# Mutations in a minibinder against a Rieske domain protein

The target is a Rieske domain-containing protein from the Microgenomates group.

Target sequence: MKKAAKLSELKDGEVKGVKLNGEEIALYCLGDKVFATSDICTHEQCVISKNYYIDGEEVECTCHGSHFNIKTGENTVPPAAEPLKTYPTKIEGDDVLVES

Starting binder sequence: RIAERVLIQLERFRNDPRMLLDIARYVLKRLEKKEDVDEEDADEFREAVDKTDYDINKGSYTEDDLDELFDMIKKSIKLLD

Folding the sequences together gives this model.
């Protein structure tokens, strides 16, 4: 796992985009836990961290209104027909680590 | 519950052939994974989606073709729940 962000930089209701090993990754904070998905919407490659709305445990890509489960990556509202890739995460102190 | 959320997107994009196809393929993928959906019904839907996709790419589709696709998607959405 590599450091992707500081935990203090993540806020509920916000999505932080980072690049790790050449991949665009979205980071989410839900309560005490952090999650990571691809930052690239599977519909038309819209950047989620720049076009989003958080609805509970789902992220909406606001470009066309696709929804995804943040924990599993499941595409829960069309037009996206494929899930987001998810990444294992870990918190060590103020460091958010991601396996990519 | 899934059906209701998908229907909202279907109505939003009813006049957009490309978006209708994208929604249709979302529905089709979910139906193809359901054990209680008849394979012949899923195959019929897939064939209709593929035909409409082909006609759109050729520029030879009609508004009736889109209305038929819309109605098929709407009917198929009810099977998601």

All structures and binding effects described here are computed estimates and would have to be confirmed by experiment.

## Target Glu58, His64 and Pro78

The starting binder serves as the template until a mutant outperforms it. The first mutation is arginine 5 to glutamate, in binder helix 1. The arginine forms a salt bridge with target Glu58, hydrogen-bonds to His67 and packs against Val77. Predicted binding is reduced. Glu5 keeps the Val77 contact but loses both polar interactions, and its negative charge probably repels Glu58. Elsewhere, binder Gln9 gains contact with target Gly65, and binder Tyr26 loses contact with target Asn75.

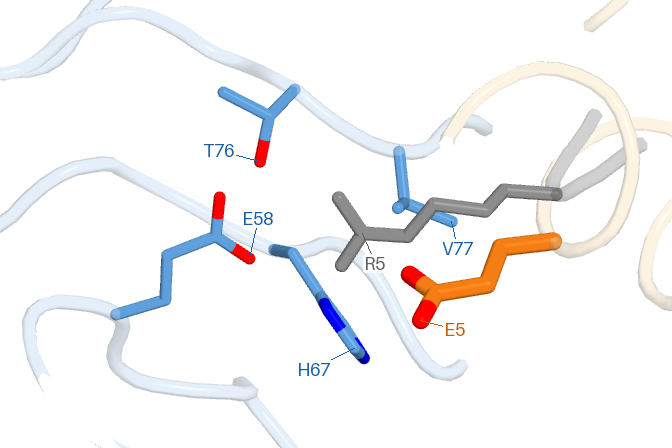
Arginine 5 to glutamate beside Glu58, His67, Thr76 and Val77, with the old side chain in gray, the new one in orange and target residues in blue. The close-ups each come from a single predicted structure, whose polar contacts are dashed; the text counts only contacts that most of the models share.

In binder helix 2, the mutation isoleucine 23 to arginine replaces a side chain that rests on target Pro78. The modelled interface deteriorates sharply, and no reliable bound arrangement emerges. A long, charged side chain is probably hard to accommodate against the nonpolar proline ring.

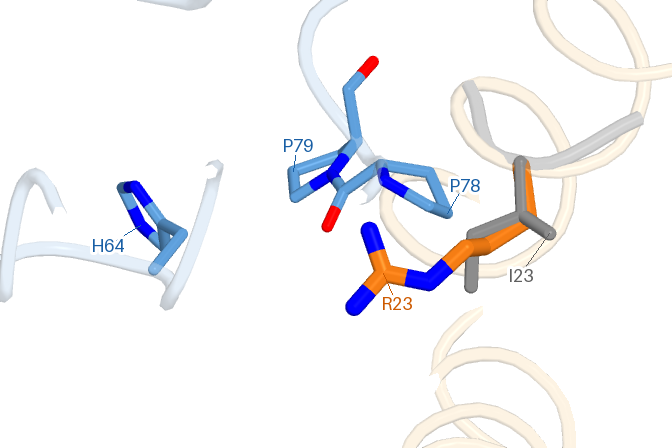
Isoleucine 23 to arginine, overlaid on the template's pose, with target His64, Pro78 and Pro79.

The next mutant changes phenylalanine 13 to histidine, at a helix 1 position that packs against target His64. It underperforms in silico. His13 retains the contact and adds a hydrogen bond to the His64 backbone, but this apparently does not compensate for a smaller, more polar ring.

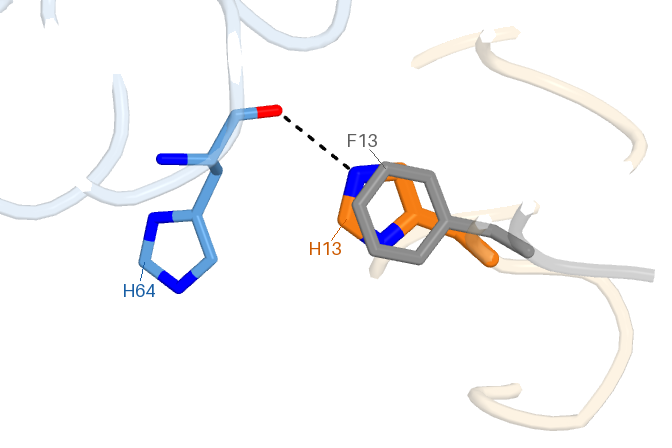
Phenylalanine 13 to histidine, with target His64.

## The target's Asn75–Ala81 loop and nearby His64

Tyrosine 26 to phenylalanine removes a hydroxyl group from helix 2. The tyrosine lies against target Asn75 and Pro78 and hydrogen-bonds to the backbone of Thr76. Predicted binding is improved, and this mutant becomes the template. Phe26 gives up the hydrogen bond but packs along Asn75, Thr76, Val77 and Pro78, while binder Asp22 gains contact with target Pro79. Without the hydroxyl, the ring may settle more closely against the loop.

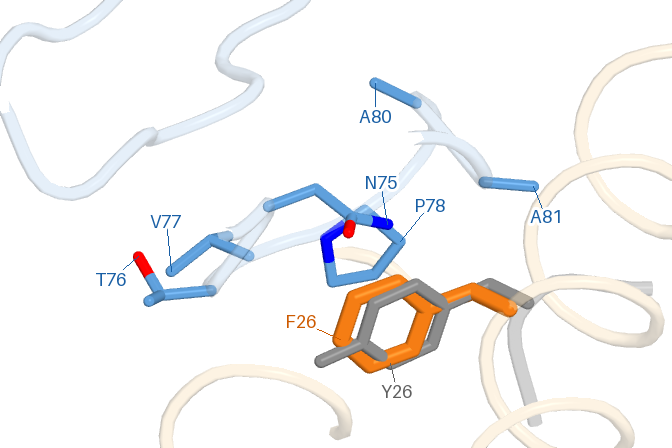
Tyrosine 26 to phenylalanine, with target Asn75 through Pro78, Ala80 and Ala81.

The neighboring mutation, arginine 25 to lysine, alters a residue that only grazes target Ala81. The change is computed to be unfavorable. Lys25 keeps the positive charge and makes no persistent contact with the target, but the loss of so marginal a contact does not readily explain the result.

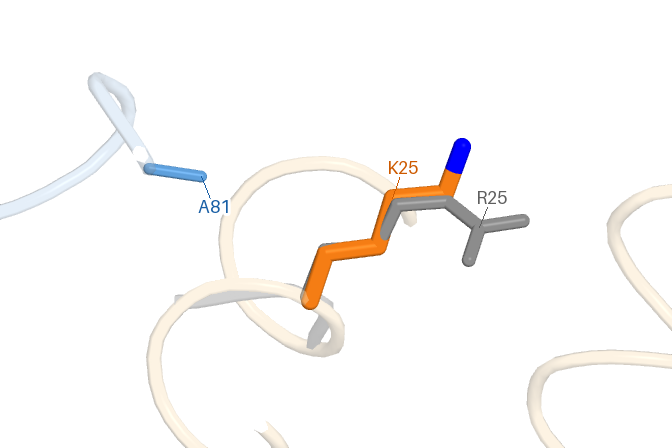
Arginine 25 to lysine, with target Ala81.

In helix 1, valine 6 to threonine places a hydroxyl on a side chain that contacts target Pro78. The mutant outperforms the template in silico and replaces it. Thr6 touches the same proline and forms no new hydrogen bond to the target, so the contacts leave the gain unexplained.

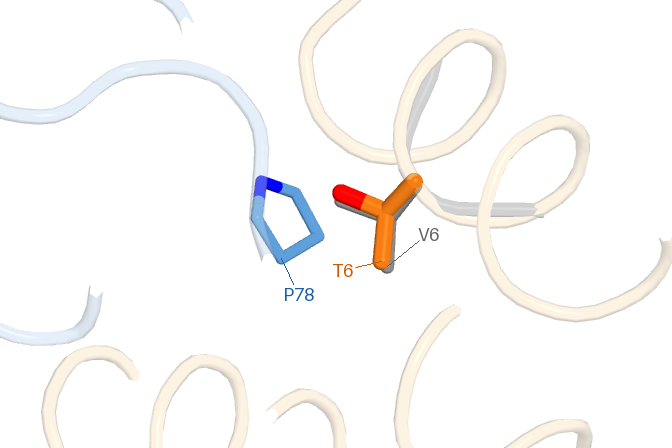
Valine 6 to threonine, with target Pro78.

Phenylalanine 13 to tyrosine extends the ring that sits against target His64. Predicted binding is essentially unchanged, and the template keeps Phe13. Like histidine, tyrosine contacts His64 and hydrogen-bonds to its backbone. The comparison suggests that the six-membered ring matters more than the added bond.

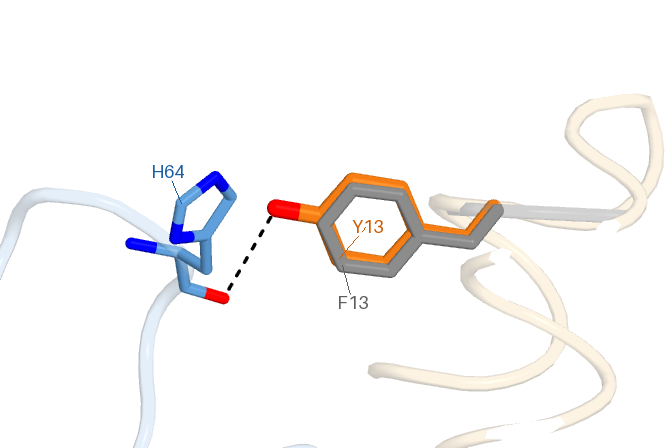
Phenylalanine 13 to tyrosine, with target His64.

Phenylalanine 26 to leucine substitutes a branched aliphatic group for the ring lying along target Asn75 through Pro78. This is predicted to impair binding severely. Leu26 reaches only Pro78, and other contacts shift. Binder Arg5 trades its salt bridge with target Glu58 for one with Asp55 and packs against His67, while binder Ile2 settles on target Thr76. Binder Asp22 no longer packs against target His43 or lies near Glu44. The flat ring probably helps seat the whole binder in a way that hydrophobicity alone cannot.

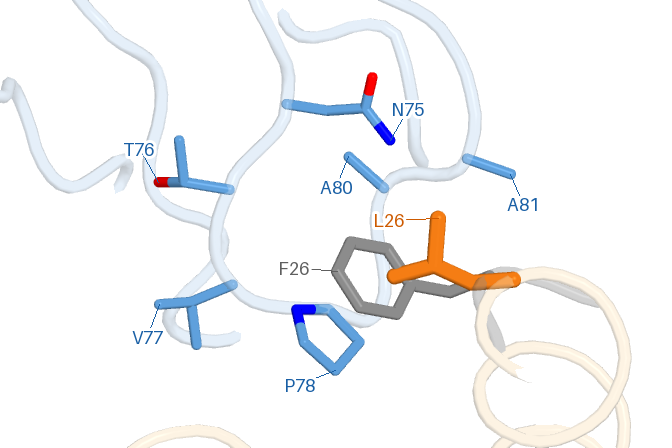
Phenylalanine 26 to leucine, with target Asn75 through Pro78, Ala80 and Ala81.

## The target's histidines, Glu74 and the binder's periphery

Methionine 19 to phenylalanine changes a helix 2 residue that nestles against target His43, His64 and Pro79. The modelled interface deteriorates. Phe19 still meets both histidines, but it loses Pro79 and contacts Glu44 instead. A flexible methionine may follow this surface better than a rigid ring does.

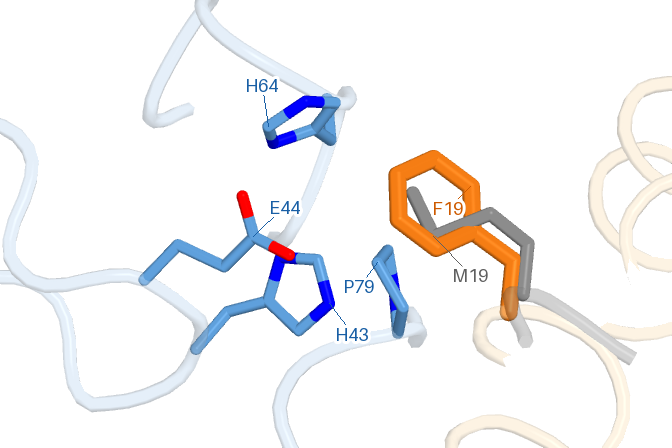
Methionine 19 to phenylalanine, with target His43, Glu44, His64 and Pro79.

The next mutant combines threonine 6 to alanine with arginine 30 to lysine. Thr6 touches target Pro78, while Arg30, in helix 2, forms a salt bridge with target Glu74 and a hydrogen bond to the Asn75 backbone. The pair is computed to be favorable, and both mutations enter the template. Ala6 still contacts Pro78, and Lys30 preserves both polar interactions while also packing against Asn75. That added packing may help, but neither mutation is tested alone, so the gain cannot be assigned to either.

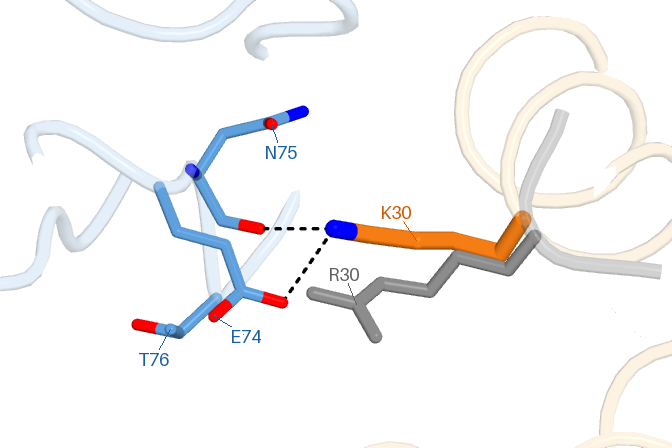
Arginine 30 to lysine, with target Glu74, Asn75 and Thr76.

Aspartate 38 to serine, in a binder loop, is paired with leucine 66 to valine, in helix 4. Neither original residue has a lasting contact with the target. Predicted binding stays about level, and the template is retained. The replacements also make no stable target contact, which probably accounts for the neutral result.

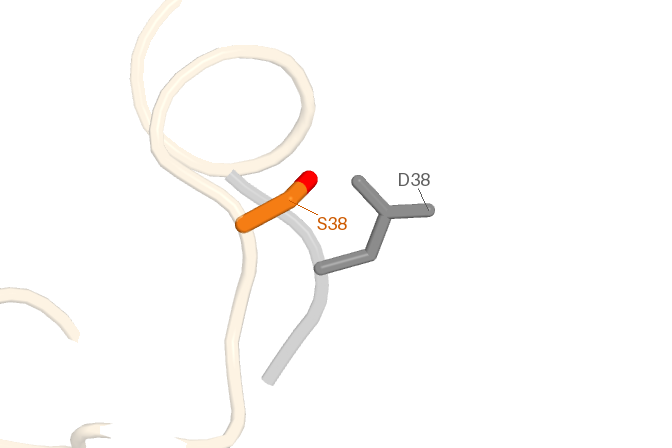
Aspartate 38 to serine, with no target residue near enough to be drawn.

## Binder position 26 and the surrounding helices

Isoleucine 2 to leucine, in helix 1, is introduced together with phenylalanine 26 to arginine. Ile2 only brushes target Thr76, whereas Phe26 covers Asn75 through Pro78. The mutant underperforms by a wide margin in silico and has no dependable docked structure. Loss of the ring is the likelier cause, given its broader contact, although this mutant cannot separate the two changes.

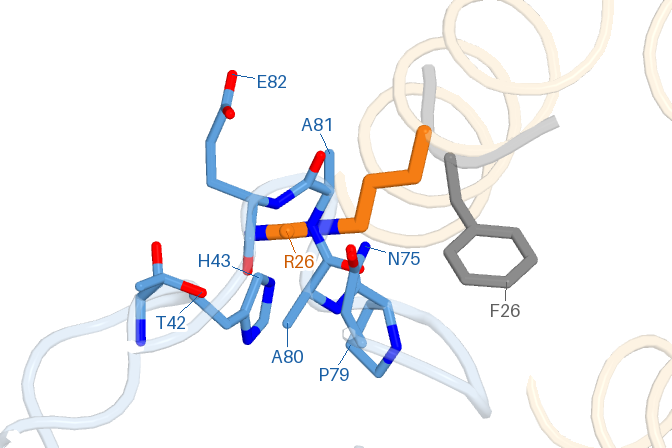
Phenylalanine 26 to arginine in the double mutant, overlaid on the template's pose, with target Thr42, His43, Asn75 and Pro79 through Glu82.

Phenylalanine 26 to leucine is repeated on the template that now carries Ala6 and Lys30, again replacing the ring that spans target Asn75 through Pro78. Predicted binding is greatly reduced. This time the binder cannot be placed with confidence, which supports the inference that leucine covers too little of the loop.

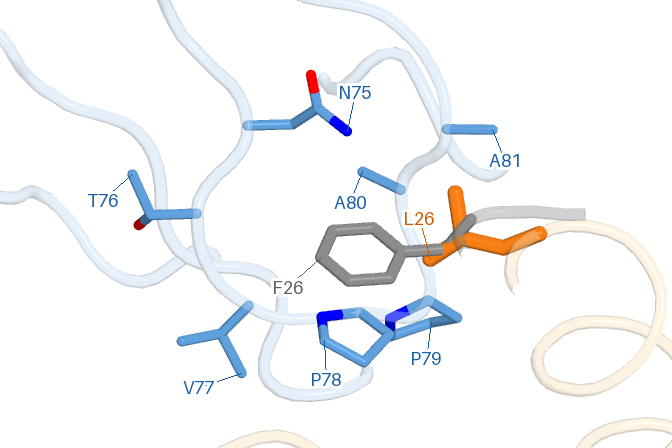
Phenylalanine 26 to leucine, with target Asn75 through Ala81.

Phenylalanine 26 to arginine is then made alone, removing the same contacts with the target loop. The mutation is computed to be strongly unfavorable, and the bound arrangement is again uncertain. It is therefore sufficient to produce a large loss without the change at position 2. A long, flexible cation seems a poor substitute for the compact ring.

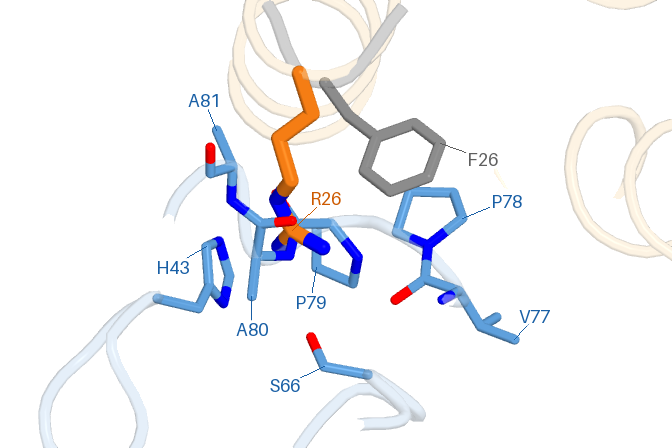
Phenylalanine 26 to arginine alone, overlaid on the template's pose, with target His43, Ser66 and Val77 through Ala81.

Lysine 78 to alanine removes a charge from binder helix 4, at a position with no sustained target contact. The mutant performs about as well as the template in silico and is not adopted. The alanine is likewise uninvolved in the interface, consistent with the lack of effect.

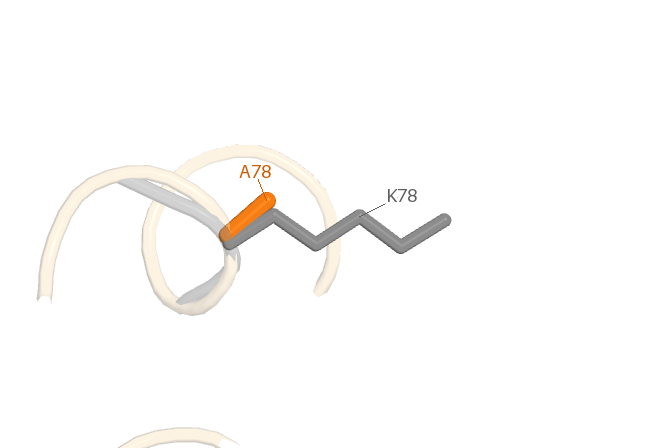
Binder lysine 78 to alanine, with no target residue within drawing range.

Phenylalanine 13 to tyrosine is revisited on the current template, where Phe13 still leans on target His64. Predicted binding shows no clear change, so phenylalanine stays. Tyr13 keeps the packing and hydrogen-bonds to the His64 backbone, while binder Arg12 loses its own bond to that backbone. One bond may simply replace the other.

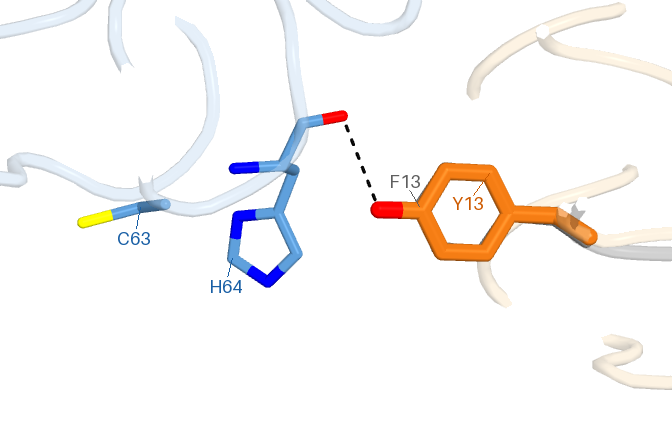
Phenylalanine 13 to tyrosine, with target Cys63 and His64.

Phenylalanine 26 to aspartate puts a short, acidic side chain in place of the ring along target Asn75 through Pro78. The mutation is predicted to impair binding, though less severely than leucine or arginine. Asp26 hydrogen-bonds to Asn75 and contacts Pro78, Ala80 and Ala81, which may partly offset the missing ring. As in the first leucine mutant, binder Arg5 switches from target Glu58 to Asp55 and packs against His67, and binder Ile2 meets target Thr76. Packing is also lost between binder Gln9 and target Pro78, and between binder Lys29 and target Glu82.

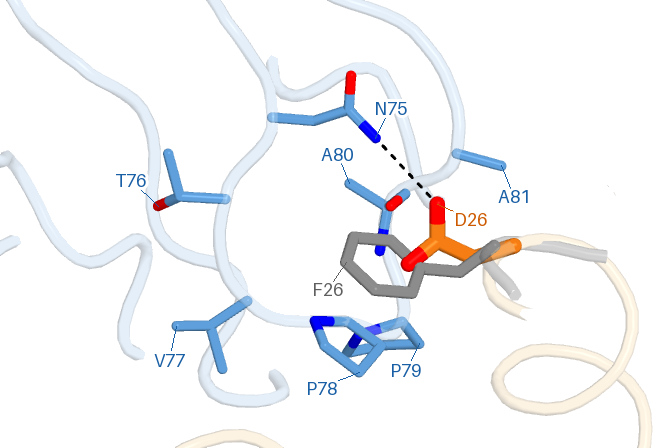
Phenylalanine 26 to aspartate, with target Asn75 through Ala81.

## Binder helix 1 against target His64 and Glu58

Arginine 12 to threonine shortens a residue that hydrogen-bonds to the backbone of target His64. Predicted binding is effectively unchanged, and Arg12 remains in the template. Thr12 has no regular contact with the target, suggesting that the arginine's hydrogen bond contributes little.

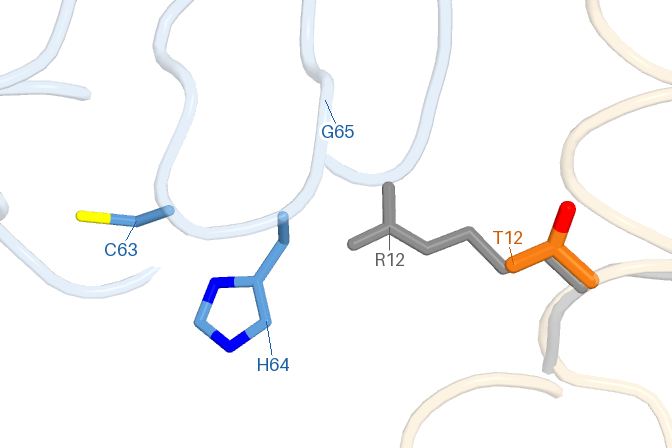
Arginine 12 to threonine, with target Cys63, His64 and Gly65.

Arginine 5 to tryptophan replaces the residue that pairs with target Glu58 and packs against Val77. The modelled interface deteriorates markedly. Trp5 keeps the Val77 contact but cannot form the salt bridge. Binder Phe13 also loses contact with target His64, while binder Phe26 gains contact with target Ala81. Both glutamate and tryptophan remove the charge pairing, which points to its importance, and the bulky indole may additionally displace helix 1.

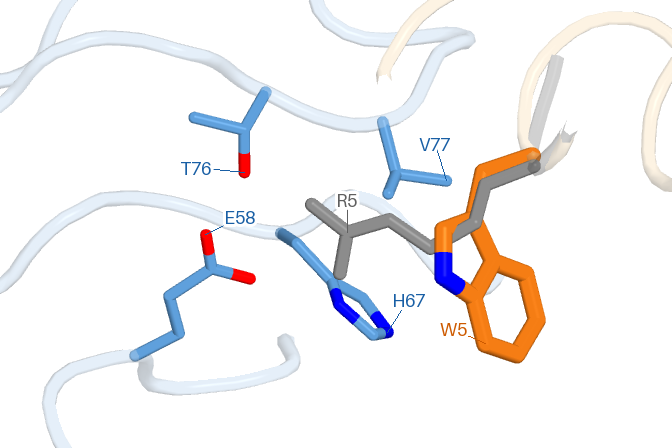
Arginine 5 to tryptophan, with target Glu58, His67, Thr76 and Val77.

## The resulting interface and the target's preferences

The best design differs from the start by valine 6 to alanine (by way of threonine), tyrosine 26 to phenylalanine and arginine 30 to lysine. Its predicted binding is greatly improved, and its interface is modelled with confidence.

Final binder sequence: RIAERALIQLERFRNDPRMLLDIARFVLKKLEKKEDVDEEDADEFREAVDKTDYDINKGSYTEDDLDELFDMIKKSIKLLD

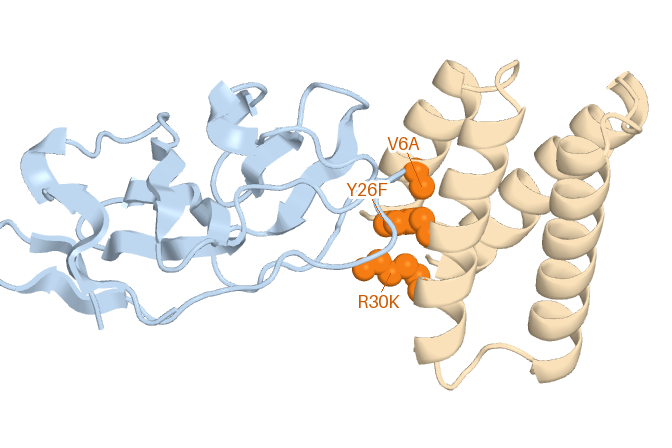
The final complex, with the target in pale blue, the binder in pale orange and side chains that differ from the start as orange spheres.

The predictions favor a binder that surrounds target Pro78 and its loop with well-fitted, largely nonpolar side chains. Binder position 26 does best with phenylalanine, ahead of tyrosine and the nonaromatic residues tried. Ile23 rests against target Pro78 and Pro79, and a small residue such as alanine suits position 6. Beside the target's histidines, the models prefer methionine at binder position 19 and phenylalanine or tyrosine at position 13.

Around this core, the favored design places positive charges opposite the target's glutamates: Arg5 against Glu58, Lys29 against Glu82 and Lys30 against Glu74. Of these charges, only that at position 5 is tested by removal. Binder Gln9 hydrogen-bonds to the backbones of target His64 and Pro78, and binder Asp22 to target His43, but neither is mutated. Binder Arg12 appears dispensable, and the changes tried at positions 38, 66 and 78 have little predicted effect.

The predictions argue against glutamate or tryptophan at binder position 5, histidine at 13, phenylalanine at 19, arginine at 23, lysine at 25, and leucine, arginine or aspartate at 26. They favor preserving the Glu58 salt bridge and close packing on the Pro78 loop over adding hydrogen bonds.